Mutating a minibinder against a bacterial transposase

The target is a transposase from Alphaproteobacteria, or possibly one domain of it. The site is a mostly helical stretch near the end of the chain, where hydrophobic side chains lie among charged ones.

Target sequence: MGTGRTDEFRKDAVRIALTSGLSRRQDSDDLGVGLSTLNKWVNAHRDTDVVSAEDRELARENERLRREIRILKEERDILKKATQFFVSQKP

The starting design, an 86-residue minibinder: SPAQRAERLRVLAIAEGFLRRLIAILEKMAENIDDEEIKENLRKMKEILAYFEGGPDPSDTMEIAGKIAAIIDLADMVLESILSYQ

This is the structural model for those sequences.
Amino acid sequence: MGTGRTDEFRKDAVRIALTSGLSRRQDSDDLGVGLSTLNKWVNAHRDTDVVSAEDRELARENERLRREIRILKEERDILKKATQFFVSQKP
Amino acid sequence: SPAQRAERLRVLAIAEGFLRRLIAILEKMAENIDDEEIKENLRKMKEILAYFEGGPDPSDTMEIAGKIAAIIDLADMVLESILSYQ
């Protein structure tokens, strides 16, 4: 088995684990990789600078967008409550 | 009553702050998207924000509720349009 083939699978597994939104356990089951092995690979990714500048930029933008969407949903909920408040008021 | 008026003014101030932040977030999410419908809906949201910045009479409760409901609907349309570019 070539190390290059194993390395590509490992990198893909880490990418899937970081982007799927599923638990580590579900990702390990889907990938056919032991949970402890997947955790080790994910931790090694964080401990090394193996991610290109382009991949880091994409990950930062994804994190930023997720945060913005969460904030947006909270703002909408507050505005909906304000609407209900004014509808219930006597003129 | 003075207590009713004070509470309405408090809710108006809170709503204006959240309206402003909501628009800022949507503009940031859309900054690299060249879409005429998104731009027009953001413009309409800014017009509604200007209504609140003008200090509306807190006794105009149904008008105020209608303005907030309209900006929520516009925000939903803008977000849906932005997400279609994902």

All structures and binding effects described here are computed predictions, and none has been measured in a laboratory.

The binder meets the site with its first and third helices. At one end, its Arg8, Val11, Leu12 and Ile64 gather around target Phe86. In the middle, its Phe18, Ile68 and Ile72 meet target Leu79, and farther along its Leu22, Ile25 and Leu26 cover target Leu72. Each round mutates the incumbent, the best binder so far, so mutated positions always belong to the binder.

The first round puts leucine in place of Ser59, and the predicted call is worse. This loop serine only grazes target Pro91, and with leucine there the binder can no longer be placed reliably on the target. So faint a contact does not explain the loss.

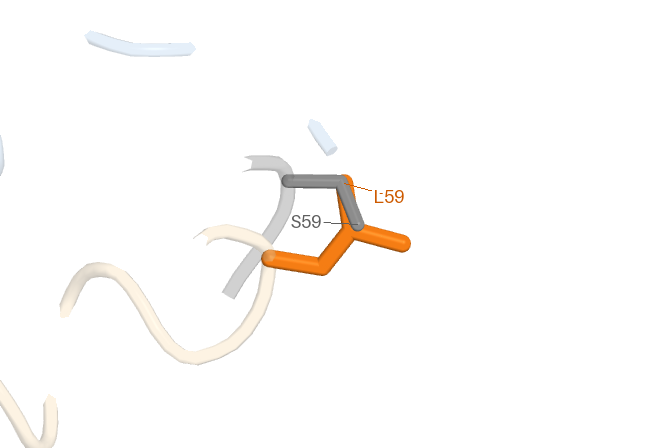
Leucine in place of Ser59, with the old side chain gray and the new one orange; target residues, blue in close-ups, are too distant to appear here. In every panel, a dashed line is a polar contact in that particular model; some don't hold up in repeat predictions, and the text doesn't count them.

With phenylalanine in place of Ile64, the binder is predicted to hold the target less tightly than the incumbent does. The isoleucine, on the third helix, rests against target Phe86, whereas the variant has no dependable binding position. An aromatic neighbor on the target does not guarantee that another ring will fit.

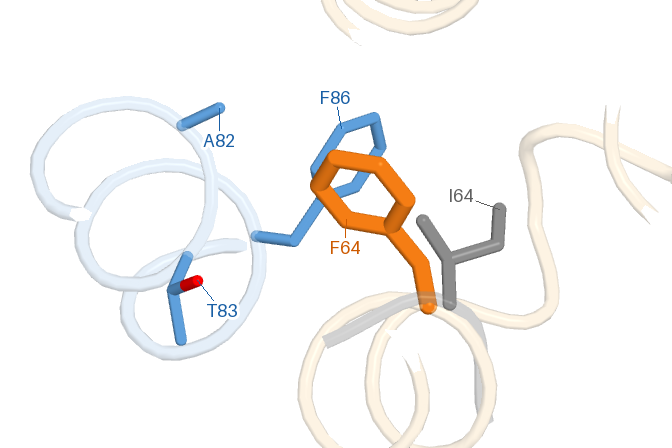
Phenylalanine in place of Ile64, laid onto the incumbent's pose beside target Ala82, Thr83 and Phe86.

Arginine in place of Ala15, with threonine in place of Ile68, seems to hurt predicted binding. Both original residues lie by target Leu79, and the isoleucine also meets target Ala82. The variant's placement is uncertain. Burying a charge in this hydrophobic patch could be costly, but the two mutations cannot be judged separately.

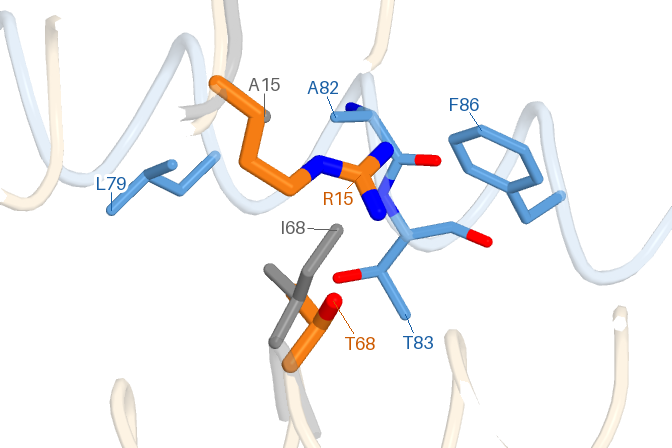
Arginine in place of Ala15 and threonine in place of Ile68, overlaid on the incumbent's pose with target Leu79, Ala82, Thr83 and Phe86.

For glutamine in place of Arg8, the computed call is no real difference. The arginine, on the first helix, lies along target Phe85 and Phe86 and hydrogen-bonds to target Gln89 and the backbone of Lys90. Glutamine loses the backbone bond but keeps the rings and the bond to target Gln89. Binder Gln4 now bonds there too, perhaps compensating.

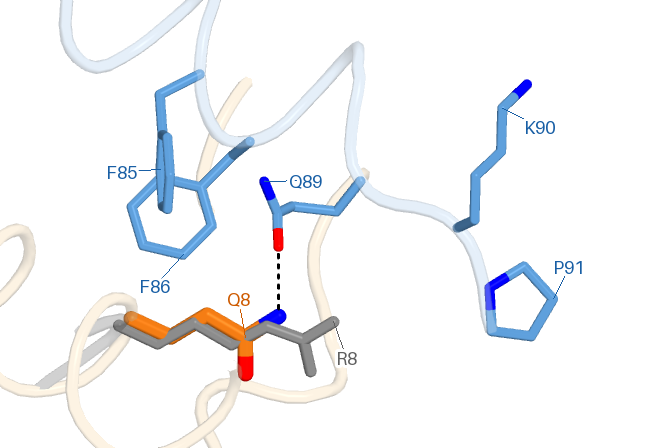
Glutamine in place of Arg8, with target Phe85, Phe86, Gln89 and Lys90.

The variant with methionine in place of Glu7 is expected to bind less tightly than the incumbent. The glutamate leans on target Phe85 from the first helix. Methionine often suits an aromatic partner, yet no convincing complex emerges, and the contacts do not say why.

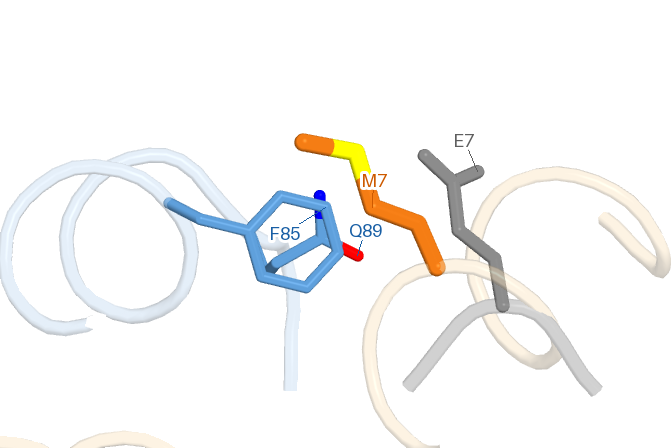
Methionine in place of Glu7, laid onto the incumbent's pose near target Phe85 and Gln89.

Tryptophan in place of Gln86 seems to do little to predicted binding. The binder's last residue goes from brushing target Leu65 to resting against it. A contact at a chain end, which may be mobile, is apparently worth little.

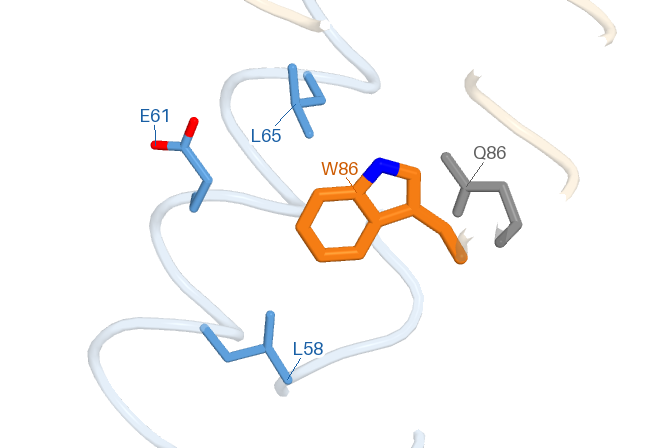
Tryptophan in place of Gln86, with target Leu58, Glu61 and Leu65.

Next come methionine in place of Gln4 and arginine in place of Ala65, and the predicted call is worse. The glutamine lightly touches target Gln89, while the alanine sits close to target Thr83, Phe86 and Val87. The variant cannot be positioned with confidence. Arginine may crowd the space that alanine occupied, though methionine could also be responsible.

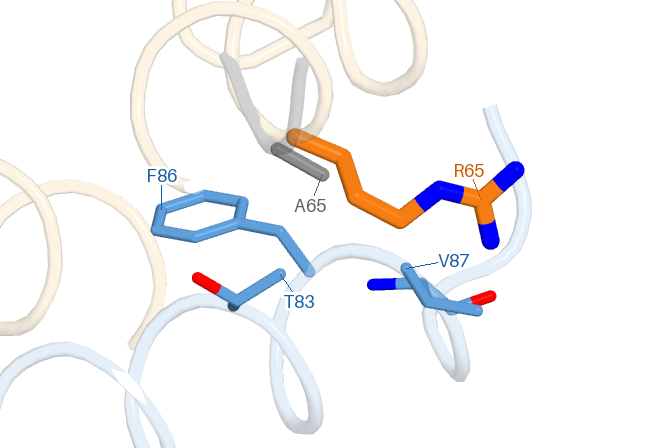
Arginine in place of Ala65, overlaid on the incumbent's pose with target Thr83, Phe86 and Val87.

With valine in place of Leu19 and glutamine in place of Ile68, modelled binding is about as tight as the incumbent's. Position 19 has no steady target contact before or after. Position 68 trades target Leu79 and Ala82 for a hydrogen bond to target Thr83. The binder shifts, bringing its Ile71 onto target Leu79 while its Arg8 loses target Phe85 and Gln89, so gains and losses may cancel.

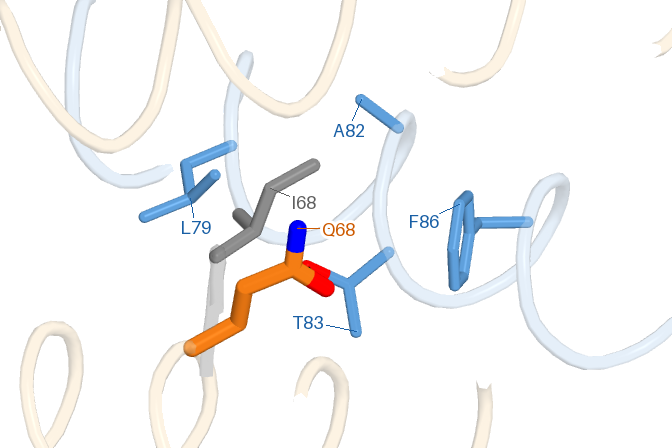
Glutamine in place of Ile68, with target Leu79, Ala82, Thr83 and Phe86.

Valine in place of Ala65, with alanine in place of Ile72, appears to hurt in the prediction. The isoleucine covers target Leu79 and Lys80, and the variant finds no reliable placement. Lost hydrophobic packing at position 72 is a plausible cause, as is crowding at 65, where both larger residues tried belong to poorer variants.

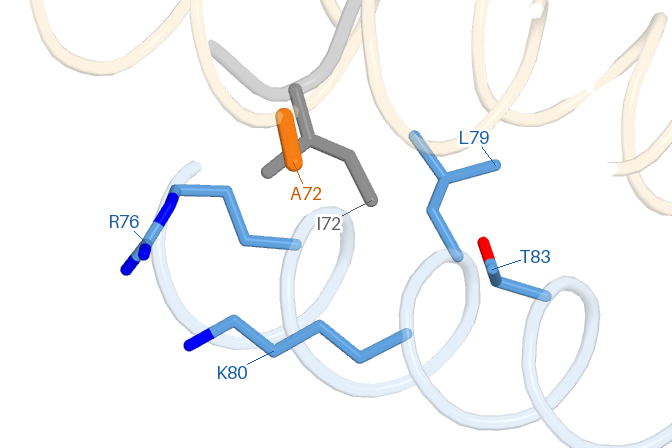
Alanine in place of Ile72, laid onto the incumbent's pose with target Arg76, Leu79, Lys80 and Thr83.

For isoleucine in place of Phe18 and tyrosine in place of Ile64, the computed call is about even. Position 18 still meets target Glu75, Ile78 and Leu79, and position 64 still meets target Phe86. Since tyrosine is tolerated in this pair, ring size alone cannot explain the earlier phenylalanine result at 64. The starting design remains the incumbent.

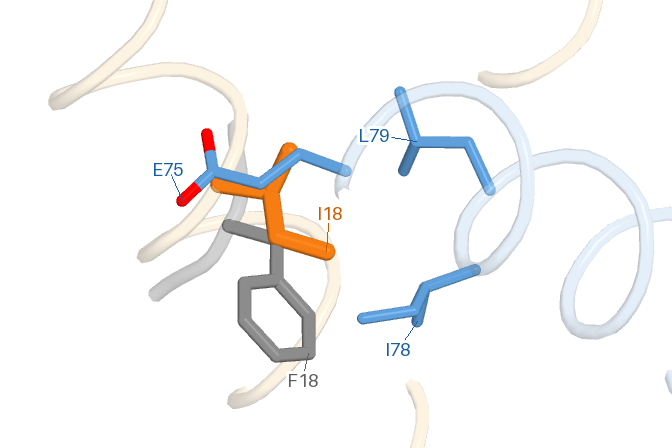
Isoleucine in place of Phe18, with target Glu75, Ile78 and Leu79.

The variant with serine in place of Phe18 is predicted to bind far more tightly, and it becomes the incumbent. The phenylalanine ring lay against target Glu75, Ile78 and Leu79. Serine keeps the leucine contact and hydrogen-bonds to the glutamate, while binder Met29 moves from target Ile69 to Leu72. The gain could come from the new bond, or from removing a bulky hydrophobic group beside a charge and letting the helices settle together.

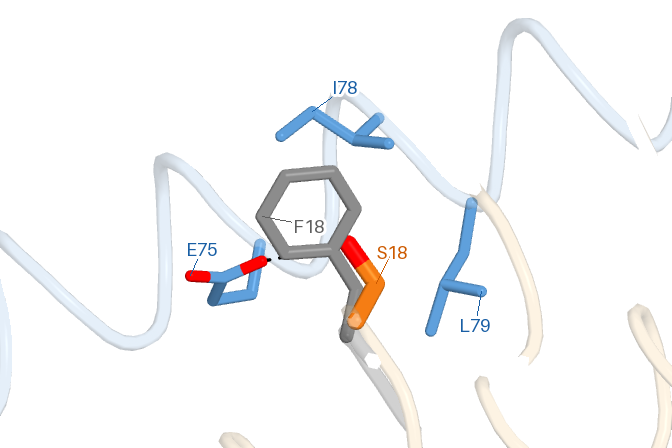
Serine in place of Phe18, with target Glu75, Ile78 and Leu79.

Threonine in place of Leu22, with phenylalanine in place of Ile71, seems to help predicted binding, and both join Ser18 in the incumbent. Threonine largely withdraws from target Leu72, Glu75 and Leu79, while phenylalanine, on the third helix, presses against target Leu79, which the isoleucine only skimmed. Binder Leu19 also reaches that leucine, and binder Ser18 adds a bond to the backbone of target Glu75. Less bulk on one helix and more on the other may improve the fit, but the credit belongs to the pair.

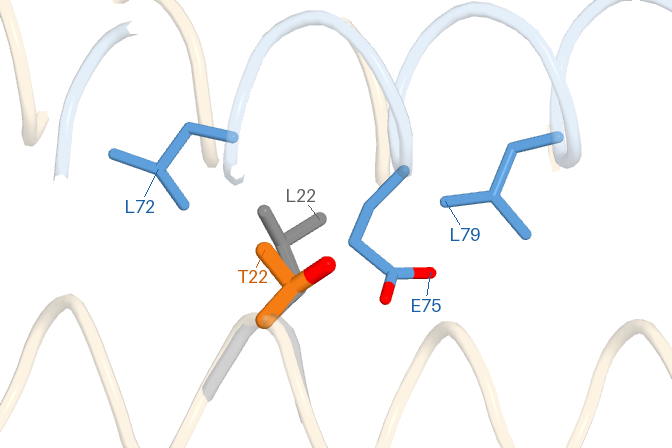
Threonine in place of Leu22, with target Leu72, Glu75 and Leu79.

With isoleucine in place of Ala15, the predicted call is no clear difference. Alanine scarcely reaches target Leu79 and Ala82, whereas isoleucine sits against target Ala82 and Phe86. Binder Ser18 loses its bond to the target backbone, however, which may offset the added packing.

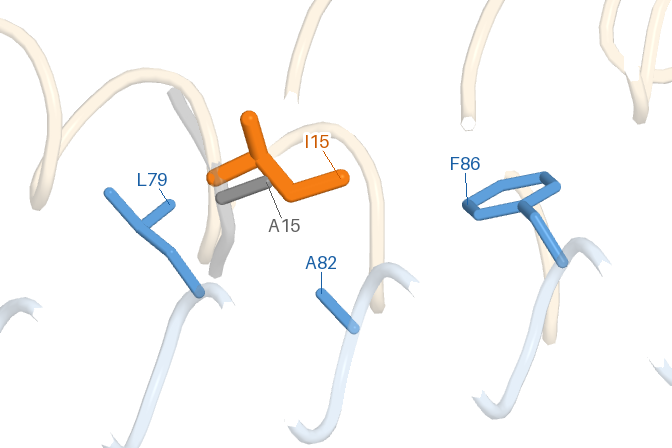
Isoleucine in place of Ala15, with target Leu79, Ala82 and Phe86.

A binder with threonine in place of Arg8 is expected to hold about as tightly as the incumbent. Threonine gives up the arginine's hydrogen bonds but stays against target Phe85 and Phe86, and binder Gln4 again bonds to target Gln89. The arginine's own bonds therefore look replaceable.

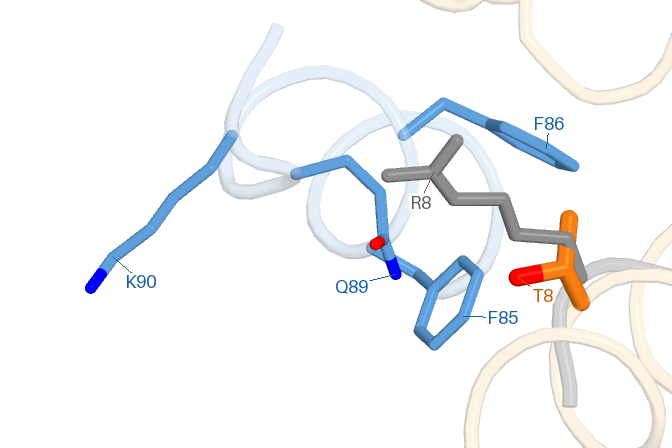
Threonine in place of Arg8, with target Phe85, Phe86, Gln89 and Lys90.

Leucine in place of Ile64 seems to leave computed binding where it was. Leucine has the same size and a similar hydrophobic character, and it preserves the contact with target Phe86.

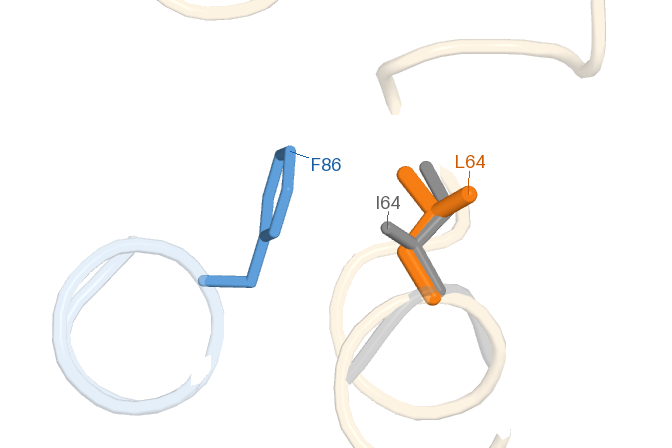
Leucine in place of Ile64, with target Phe86.

For lysine in place of Arg8, the modelled call is about the same. Also long and positive, lysine follows target Phe85, Phe86 and Gln89 and keeps the bond to the backbone of target Lys90, though not the one to Gln89. The incumbent keeps its arginine.

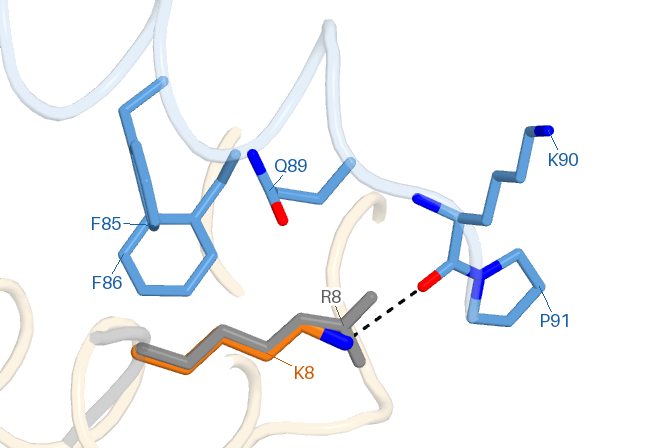
Lysine in place of Arg8, with target Phe85, Phe86, Gln89 and Lys90.

The variant with glycine in place of Val11 and arginine in place of Leu26 is predicted to bind less tightly than the incumbent. Valine nestles among target Ala82, Phe85 and Phe86, while glycine retains only a trace of contact with the last. Arginine likewise loses most of the leucine's contact with target Leu72. Either loss of hydrophobic packing could matter, and glycine also tends to destabilize helices.

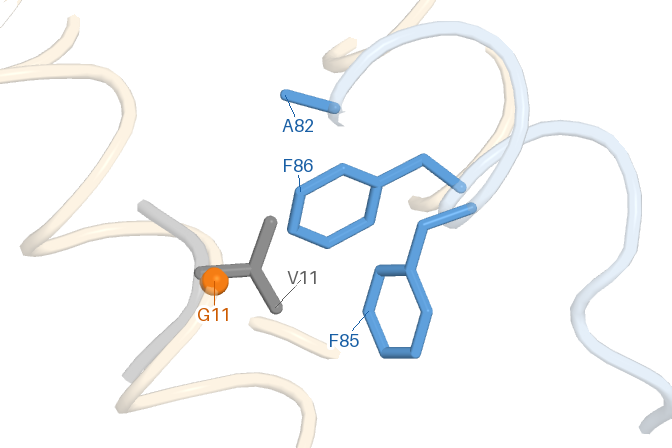
Glycine in place of Val11, with target Ala82, Phe85 and Phe86.

Alanine in place of both Glu7 and Ser18 seems to make little difference to predicted binding, so the incumbent stays. Position 7 nearly lets go of target Phe85. Position 18 loses its hydrogen bonds to target Glu75 and rests against target Ile78 and Leu79. Unless the mutations offset each other, this suggests that serine's advantage over phenylalanine owes more to small size than to hydrogen bonding.

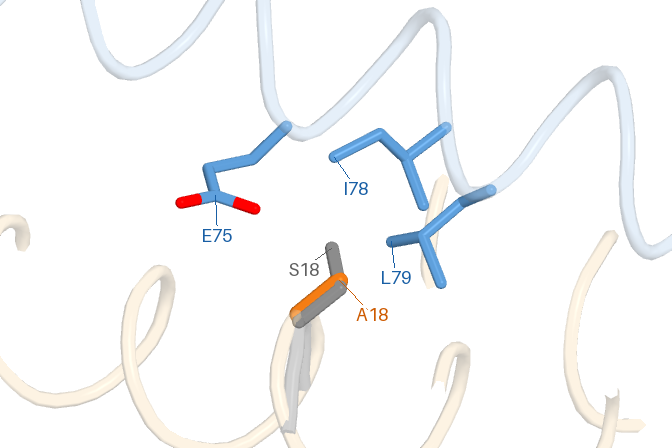
Alanine in place of Ser18, with target Glu75, Ile78 and Leu79.

The best design overall carries serine in place of Phe18, threonine in place of Leu22 and phenylalanine in place of Ile71. It is predicted to bind far better than the start, with a confidently modelled interface.

Final sequence: SPAQRAERLRVLAIAEGSLRRTIAILEKMAENIDDEEIKENLRKMKEILAYFEGGPDPSDTMEIAGKIAAFIDLADMVLESILSYQ

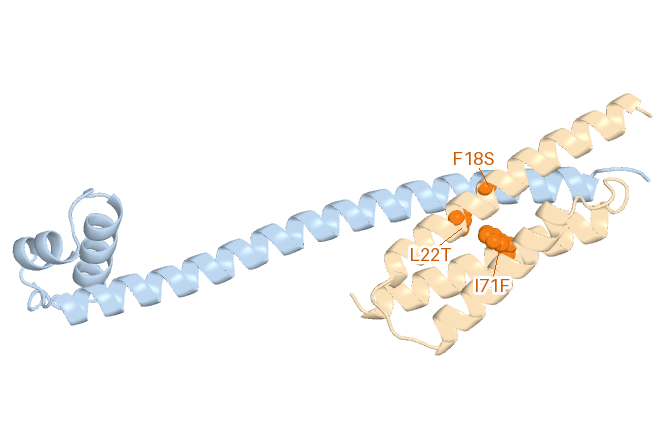
The whole final complex, with the target pale blue, the binder pale orange and the side chains that differ from the start as orange spheres.

The predictions favor a binder that covers the target's hydrophobic stripe without crowding it. The clearest preference is for a small residue at binder position 18, facing target Glu75: serine, or apparently alanine. Threonine at 22 and phenylalanine at 71 are favored together, leaving target Leu79 enclosed by binder Leu19, Ile68, Phe71 and Ile72. On either side, binder Val11, Leu12 and an isoleucine or leucine at 64 cover target Phe86, while binder Ile25, Leu26 and Leu79 cover target Leu72. Salt bridges from binder Arg21 to target Glu75 and from binder Asp76 to target Arg76 persist, though no round tests them. Binder position 8 accepts several polar side chains, all of which stay against the target's aromatic rings.

The predictions disfavor leucine at binder position 59, phenylalanine at 64 and methionine at 7. Less certainly, because the evidence comes from paired mutations, they argue against stripping the hydrophobic side chains from 11 or 72, placing arginine at 15 or 26, and enlarging the alanine at 65.